# Designing a minibinder against a bacterial acetyltransferase-like enzyme

The target is a bacterial enzyme of the acetyltransferase-like isoleucine patch superfamily, and the binder is a 64-residue miniprotein.

Target sequence: MSYFFDQTIFVLRFRYLKKVSSWLKRKFWMVMGMKIGKGTFIPKLHVTWPHQVAIGHNCKIEQDVYFKFDGIWKAGPAIVIGNNVFIGANCEFNISESISIGNDCLIASGSRFIDHDHGTKLNKLMRQQPAKHGPIVIGNDVWIGCNTTVLKGVGIGDGAIIAAGAVVTKSVLPNEIWAGVPAKKIGERK

Starting binder: MKEVDVKDPKLSKGFKAVAEFALKLHKKSGKNYSGTIRTVDENGDLVKVKYEVKDGKAYVKKLD

Here is the predicted structure of the unmutated complex.
Amino acid sequence: MSYFFDQTIFVLRFRYLKKVSSWLKRKFWMVMGMKIGKGTFIPKLHVTWPHQVAIGHNCKIEQDVYFKFDGIWKAGPAIVIGNNVFIGANCEFNISESISIGNDCLIASGSRFIDHDHGTKLNKLMRQQPAKHGPIVIGNDVWIGCNTTVLKGVGIGDGAIIAAGAVVTKSVLPNEIWAGVPAKKIGERK
Amino acid sequence: MKEVDVKDPKLSKGFKAVAEFALKLHKKSGKNYSGTIRTVDENGDLVKVKYEVKDGKAYVKKLD
């Protein structure tokens, strides 16, 4: 009896249990109102309003992603993700208006998307000032490096690359490469 | 393709966001851009849209 053969069978059984767990989680979230396309893997998630989330086909989402629609119940969805998208662990979508993400994107772990902030006038406490919103739109074939922050009103054109650790405060043209805090253009894809 | 008035109060939030995205890319570059993205129509339904910007005007068309 081969120990290598037994190890291979054990690994295959473990992968089967992960698929069953994802299938159960898919059903749970879909019953709660989340839209999830065929072939999308669903791990442990954090979700405030499931009906605000729509995820396309063949996505891979890693654990502890937070779909945080901020506020009271509203008609949805406000967090819209296309097909063939990878979302790394611990990404947070802190959304009060909307985010749209196209197809074939790579969103590396720990990235944050925040479509609102508070007013900063001196005559009121900031927590008492109304939120200001601006939708986030990310095109197709976008690569967002780990621990990136994308702020309100930012558009990221098709094929753009955002380096790890960047804070994106302004819109990014297609196929551009941006880095830094605040992010600036450092190149283009060729 | 239909021209989208981003100030039209009947325009869905999704179509408005896509149109503003296209206009931002054009304003920044001076180039015309087009593409596709999923968004939400006026009924709250998920739709695929084609967007285009020409001559400083945004156009959005619902696909499928």

The site spans strands and loops of the target. The binder's first helix lies along target P135, V137, G155 to G157, L173 and P174, while its strands reach P77, V80 and N140.

Every structure and binding effect here comes from computation, not experiment. Each variant is made from, and compared with, the best design so far, called the template. Mutated positions always belong to the binder.

## 1. Positions 21 and 25

Problem: F21 rests on target V137 and G155 to G157, and L25 on L173 and P174. Determine whether predicted binding rises after F to Y at position 21 and L to V at position 25.

Solution: No, it falls sharply, and no reliable complex emerges. Tyrosine's hydroxyl may be hard to bury, while valine may be too short.

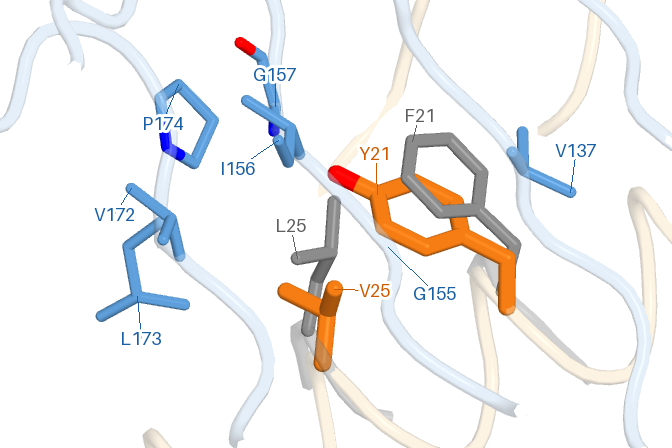
F to Y at position 21 and L to V at position 25 near target V137 and L173, with old side chains gray, new ones orange and target residues blue. Here and below, any dashes link polar atoms that lie close in one sampled model; the text goes by what most predictions agree on, which may be fewer bonds.

## 2. Positions 21, 25 and 28

Problem: Beside F21 and L25, binder K28 hydrogen-bonds to the target's S171 backbone and touches L173 and W178. With F to L at position 21, L to M at position 25 and K to R at position 28, does the modelled binder hold on as well?

Solution: No, far less well, and its placement is uncertain. These mutations preserve chemical class, so shape may matter here.

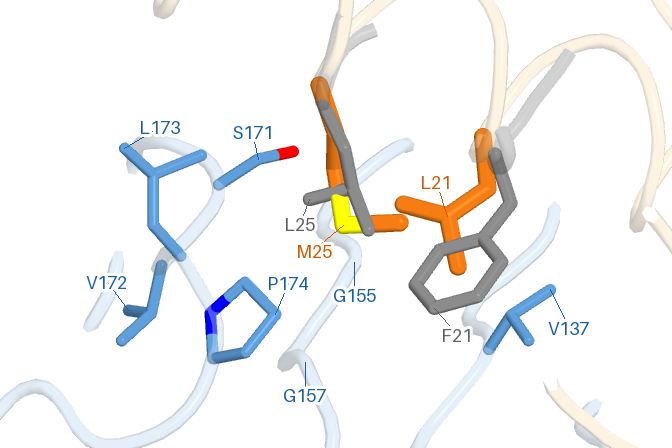
F to L at position 21 and L to M at position 25 near target V137 and L173.

## 3. Positions 24, 37 and 40

Problem: K24 hydrogen-bonds to the target's G153 backbone, I37 touches S100, and V40 touches P77. Do K to Q at position 24, I to T at position 37 and V to L at position 40 make a poorer predicted binder?

Solution: Yes, much poorer, with no dependable docking. Threonine may remove useful nonpolar surface, but its effect is not isolated.

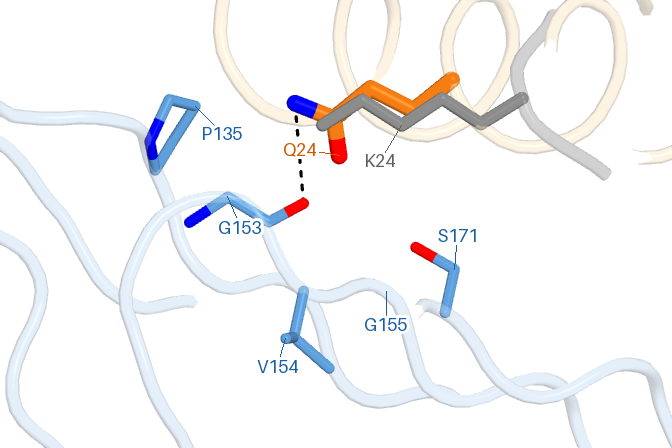
K to Q at position 24 near target G153 and S171.

## 4. Positions 24, 36 and 37

Problem: K24 bonds to target G153, I37 meets S100, and T36 hydrogen-bonds through its backbone to N140. After K to E at position 24, T to D at position 36 and I to L at position 37, does predicted binding go down?

Solution: No, it goes up, and this variant becomes the template. E24 rests against target S171, D36 keeps the backbone bond, and L37 grazes G102 and V137 to G139. Binder K28 trades packing on W178 for S171, and R38 gains a hydrogen bond to the target's I81 backbone. Nearby target K170 might favor the acidic E24, though no salt bridge appears and no mutation earns sole credit.

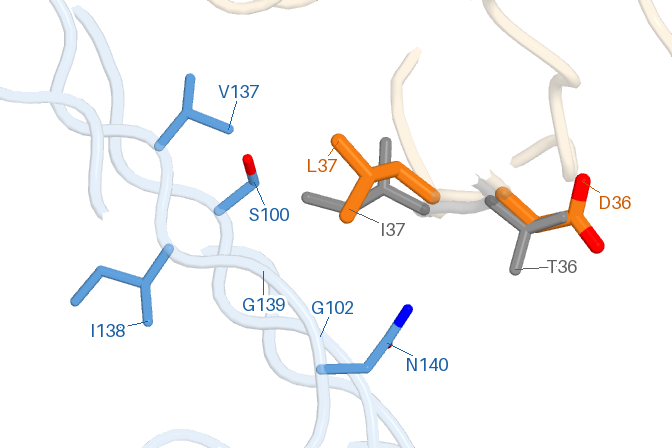
I to L at position 37 and T to D at position 36 near target V137 and N140.

## 5. Positions 24 and 28

Problem: E24 and K28 both touch target S171, with K28 also bonding to its backbone and meeting L173. Could E to L at position 24 and K to H at position 28 weaken the modelled interaction?

Solution: Yes, it likely weakens greatly, leaving no trustworthy pose. Leucine loses polarity, and histidine may lack lysine's reach.

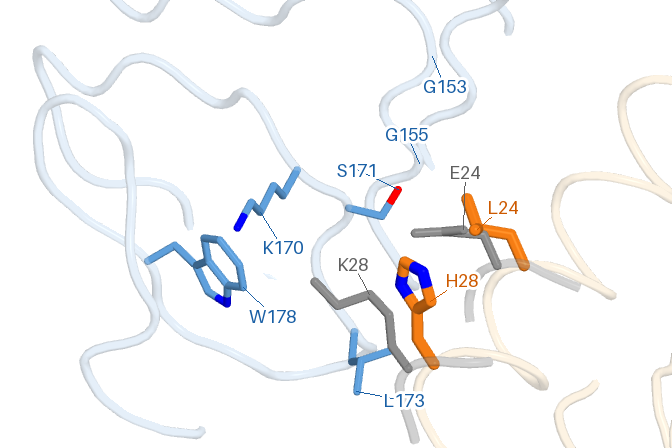
K to H at position 28 and E to L at position 24 near target S171 and L173.

## 6. Positions 25 and 28

Problem: L25 covers target L173 and P174, while K28 bonds to S171. Evaluate how L to F at position 25 and K to L at position 28 affect predicted binding.

Solution: The variant probably falls far below the template, and its position is unresolved. Leucine's side chain cannot donate a hydrogen bond, and phenylalanine may crowd P174.

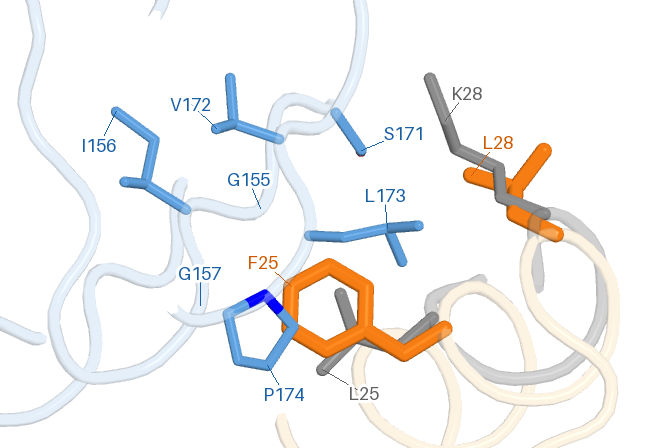
L to F at position 25 and K to L at position 28 near target S171, L173 and P174.

## 7. Positions 17 and 37

Problem: A17 sits against target P135, and L37 brushes G102 and V137 to G139. Determine whether predicted binding rises after A to F at position 17 and L to D at position 37.

Solution: No, it drops steeply, without a credible complex. The ring may not fit, and aspartate puts charge beside nonpolar surface.

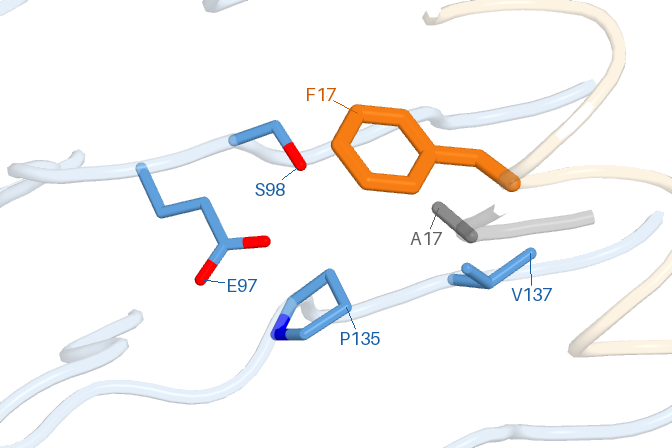
A to F at position 17 near target P135 and V137.

## 8. Positions 25, 33 and 44

Problem: L25 and Y33 share target P174, while G44 skims K35, G76 and P77. With L to W at position 25, Y to W at position 33 and G to N at position 44, does the modelled binder hold on as well?

Solution: No, much less well, and no pose is convincing. Each mutation adds bulk, possibly pushing the surfaces apart.

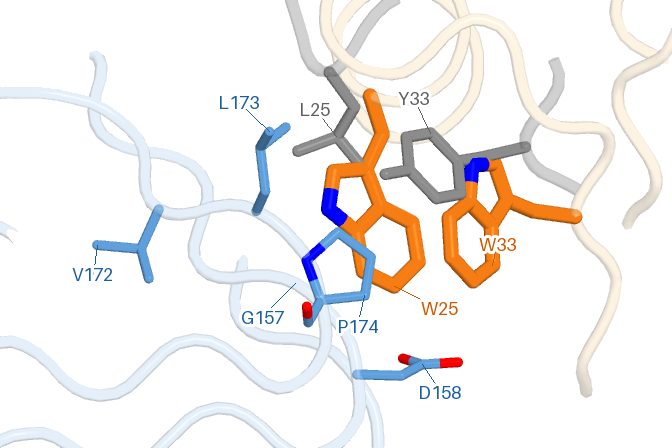
L to W at position 25 and Y to W at position 33 near target L173 and P174.

## 9. Positions 36, 38 and 40

Problem: D36 bonds to target N140, R38 bonds to I81, and V40 touches P77. Do D to L at position 36, R to E at position 38 and V to F at position 40 make a poorer predicted binder?

Solution: Yes, far poorer, with uncertain docking. Leucine may suit polar N140 badly, and glutamate may be repelled by the target's backbone oxygens.

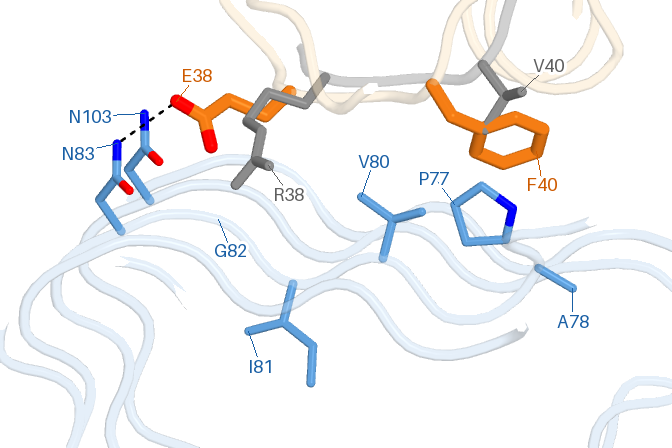
R to E at position 38 and V to F at position 40 near target P77 and I81.

## 10. Positions 25 and 38

Problem: L25 lies on target L173 and P174, and R38 bonds to the I81 backbone. After L to I at position 25 and R to A at position 38, does predicted binding go down?

Solution: Yes, a long way, and the model settles on no reliable arrangement. Isoleucine branches closer to the helix, and alanine leaves little to touch the target. Either might matter.

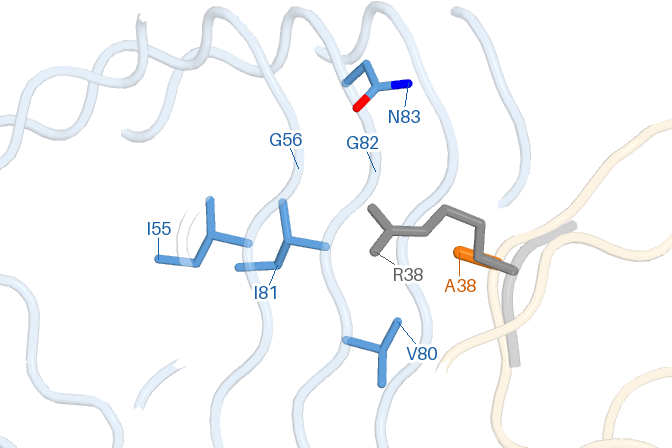
R to A at position 38 near target V80 and I81.

## 11. Positions 21 and 51

Problem: F21 covers target V137 and G155 to G157, while Y51 only grazes D158. Could F to L at position 21 and Y to F at position 51 weaken the modelled interaction?

Solution: Yes, probably severely, with no dependable pose. Glycines leave the target's backbone exposed, and a flat ring plausibly covers it better than leucine.

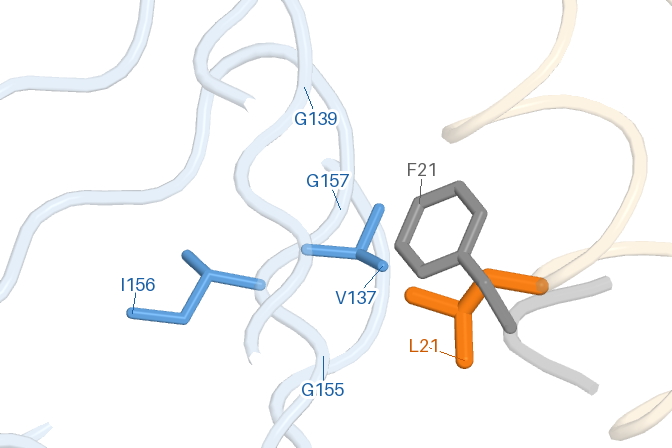
F to L at position 21 near target V137 and G155 to G157.

## 12. Positions 37, 38 and 46

Problem: L37 brushes target V137, R38 bonds to I81, and L46 contacts A54, P77 and V80. Evaluate how L to A at position 37, R to E at position 38 and L to E at position 46 affect predicted binding.

Solution: The variant probably underperforms the template badly, and cannot be placed reliably. Burying glutamate against the nonpolar V80 patch may be costly.

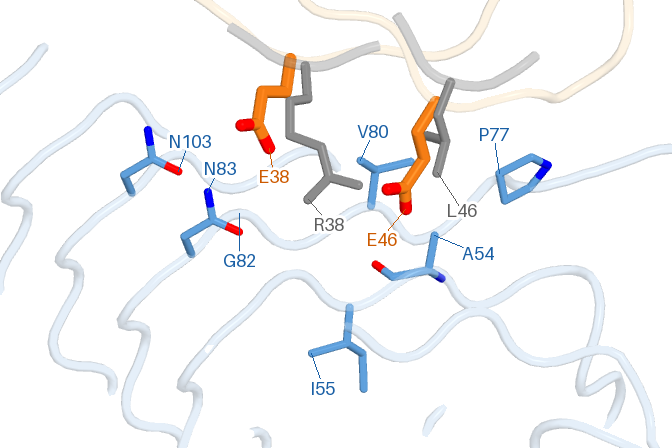
R to E at position 38 and L to E at position 46 near target P77 and V80, overlaid on the template's pose.

## 13. Positions 21 and 51

Problem: F21 lies over target G155 to G157, with Y51 just reaching D158. Determine whether predicted binding rises after F to Y at position 21 and Y to Q at position 51.

Solution: No, it falls heavily, leaving the pose in doubt. Both Y21 variants fare badly, suggesting little room for a hydroxyl, although Q51 could also disturb the binder's fold.

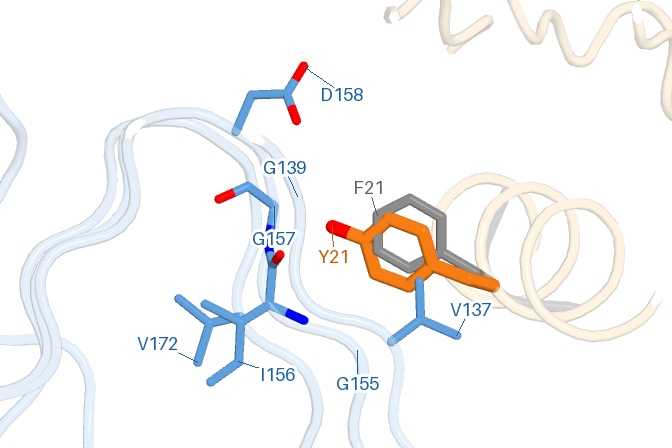
F to Y at position 21 near target V137 and G155 to G157.

## 14. Positions 25 and 29

Problem: L25 and S29 both touch target L173. With L to Q at position 25 and S to N at position 29, does the modelled binder hold on as well?

Solution: No, far less well, and no credible complex forms. Polar amides probably make poor partners for this hydrophobic patch.

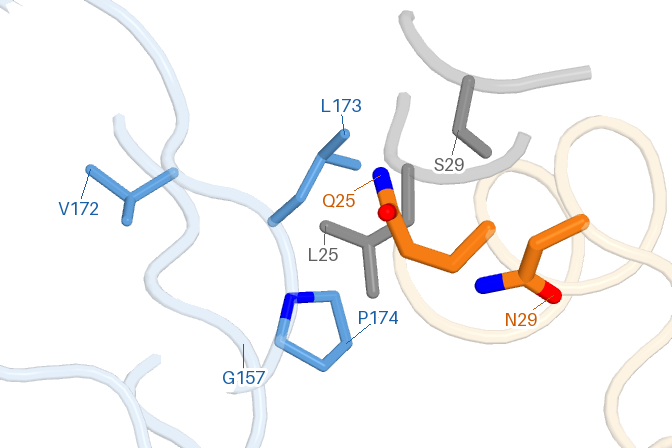
L to Q at position 25 and S to N at position 29 near target L173 and P174.

## 15. Positions 20, 38 and 40

Problem: E20 skims target P135, R38 bonds to I81, and V40 meets P77. Do E to Q at position 20, R to P at position 38 and V to F at position 40 make a poorer predicted binder?

Solution: Yes, poorer. Q20 still skims target P135, P38 contacts V80, G82 and G102, and F40 spreads over P77, A78, V80 and S98. Binder G44 gains a backbone hydrogen bond to target K35. These added contacts do not explain the decline, though proline may strain the strand.

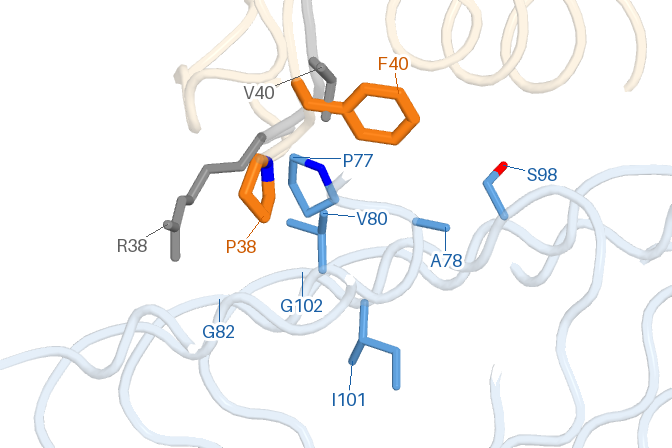
R to P at position 38 and V to F at position 40 near target P77, V80 and G82.

## 16. Positions 38 and 46

Problem: R38 bonds to the target's I81 backbone, and L46 touches A54, P77 and V80. After R to N at position 38 and L to V at position 46, does predicted binding go down?

Solution: No, it rises, making this the new template. N38 lightly touches target V80, G82, S100 and N103, while V46 retains only V80. Binder D36 adds a hydrogen bond to N140. The smaller side chains may let the strands settle better, and the I81 bond appears dispensable.

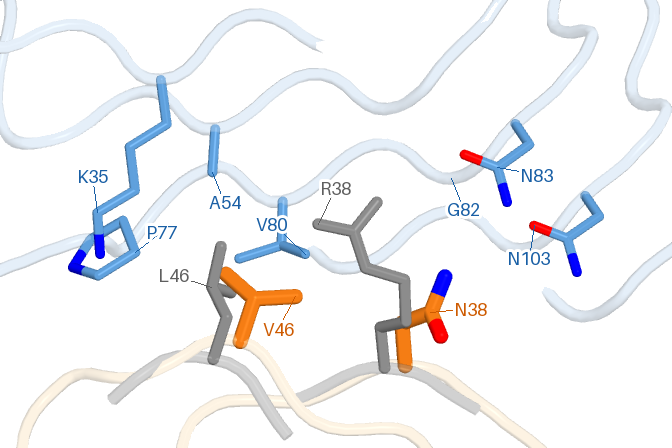
R to N at position 38 and L to V at position 46 near target V80 and N103.

## 17. Positions 17 and 25

Problem: A17 rests on target P135, and L25 on L173 and P174. Could A to G at position 17 and L to I at position 25 weaken the modelled interaction?

Solution: Yes, probably greatly. I25 keeps leucine's partners, but G17 loses target P135 and only grazes V137. Glycine may also loosen the helix, though isoleucine could share the blame.

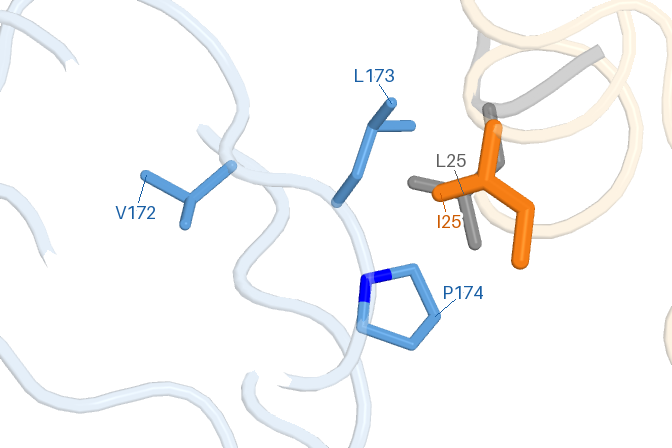
L to I at position 25 near target L173 and P174.

## 18. Positions 17, 25 and 36

Problem: A17 meets target P135, L25 covers L173 and P174, and D36 bonds to N140. Evaluate how A to E at position 17, L to V at position 25 and D to E at position 36 affect predicted binding.

Solution: The variant probably trails the template by far, with no reliable pose. E17 may crowd P135, V25 may fall short, and E36 may overreach N140.

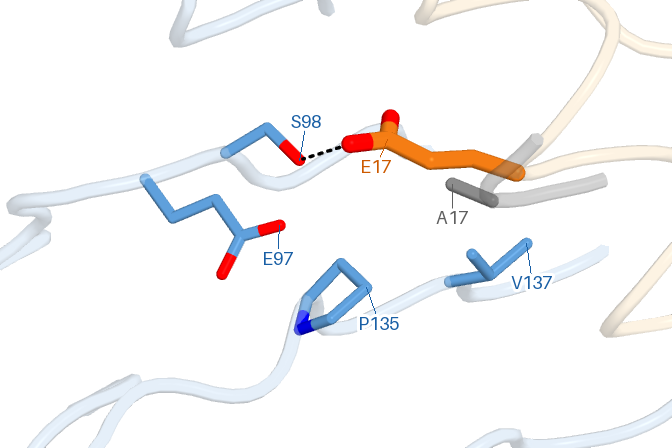
A to E at position 17 near target E97 and P135.

## What this target wants from a binder

The best design is variant 16, which carries E24, D36, L37, N38 and V46. Its interface is confidently modelled, and it is predicted to bind far better than the start.

Final binder: MKEVDVKDPKLSKGFKAVAEFALELHKKSGKNYSGDLNTVDENGDVVKVKYEVKDGKAYVKKLD

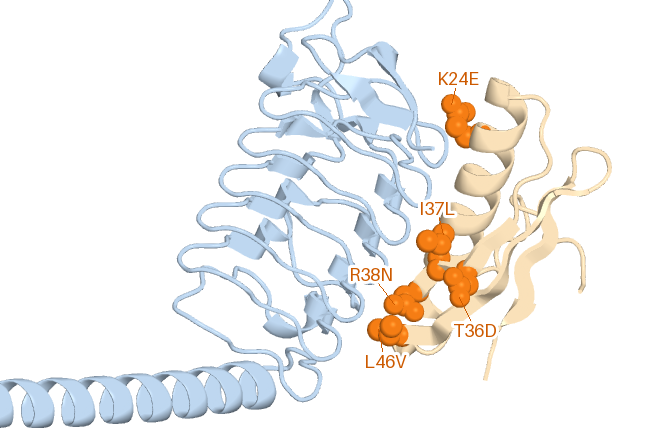
The final complex, with the target pale blue, the binder pale orange and side chains that differ from the start as orange spheres.

On the binder's helix, the predictions favor small A17 against target P135, aromatic F21 over V137 and G155 to G157, and L25 on L173 and P174. They also favor polar E24 and long K28 at target S171, with binder S29 and Y33 bordering the hydrophobic patch.

On the strands, they favor D36 hydrogen-bonding to target N140, nonpolar L37 and modest, polar N38. Compact V40 and V46 meet target P77 and V80 respectively, and the G44 backbone bonds to K35.

The predictions discourage replacing binder A17, F21, L25 or K28, even conservatively, adding bulk at position 40, or putting charge against nonpolar patches. Because mutations always come in combination, each preference remains an inference.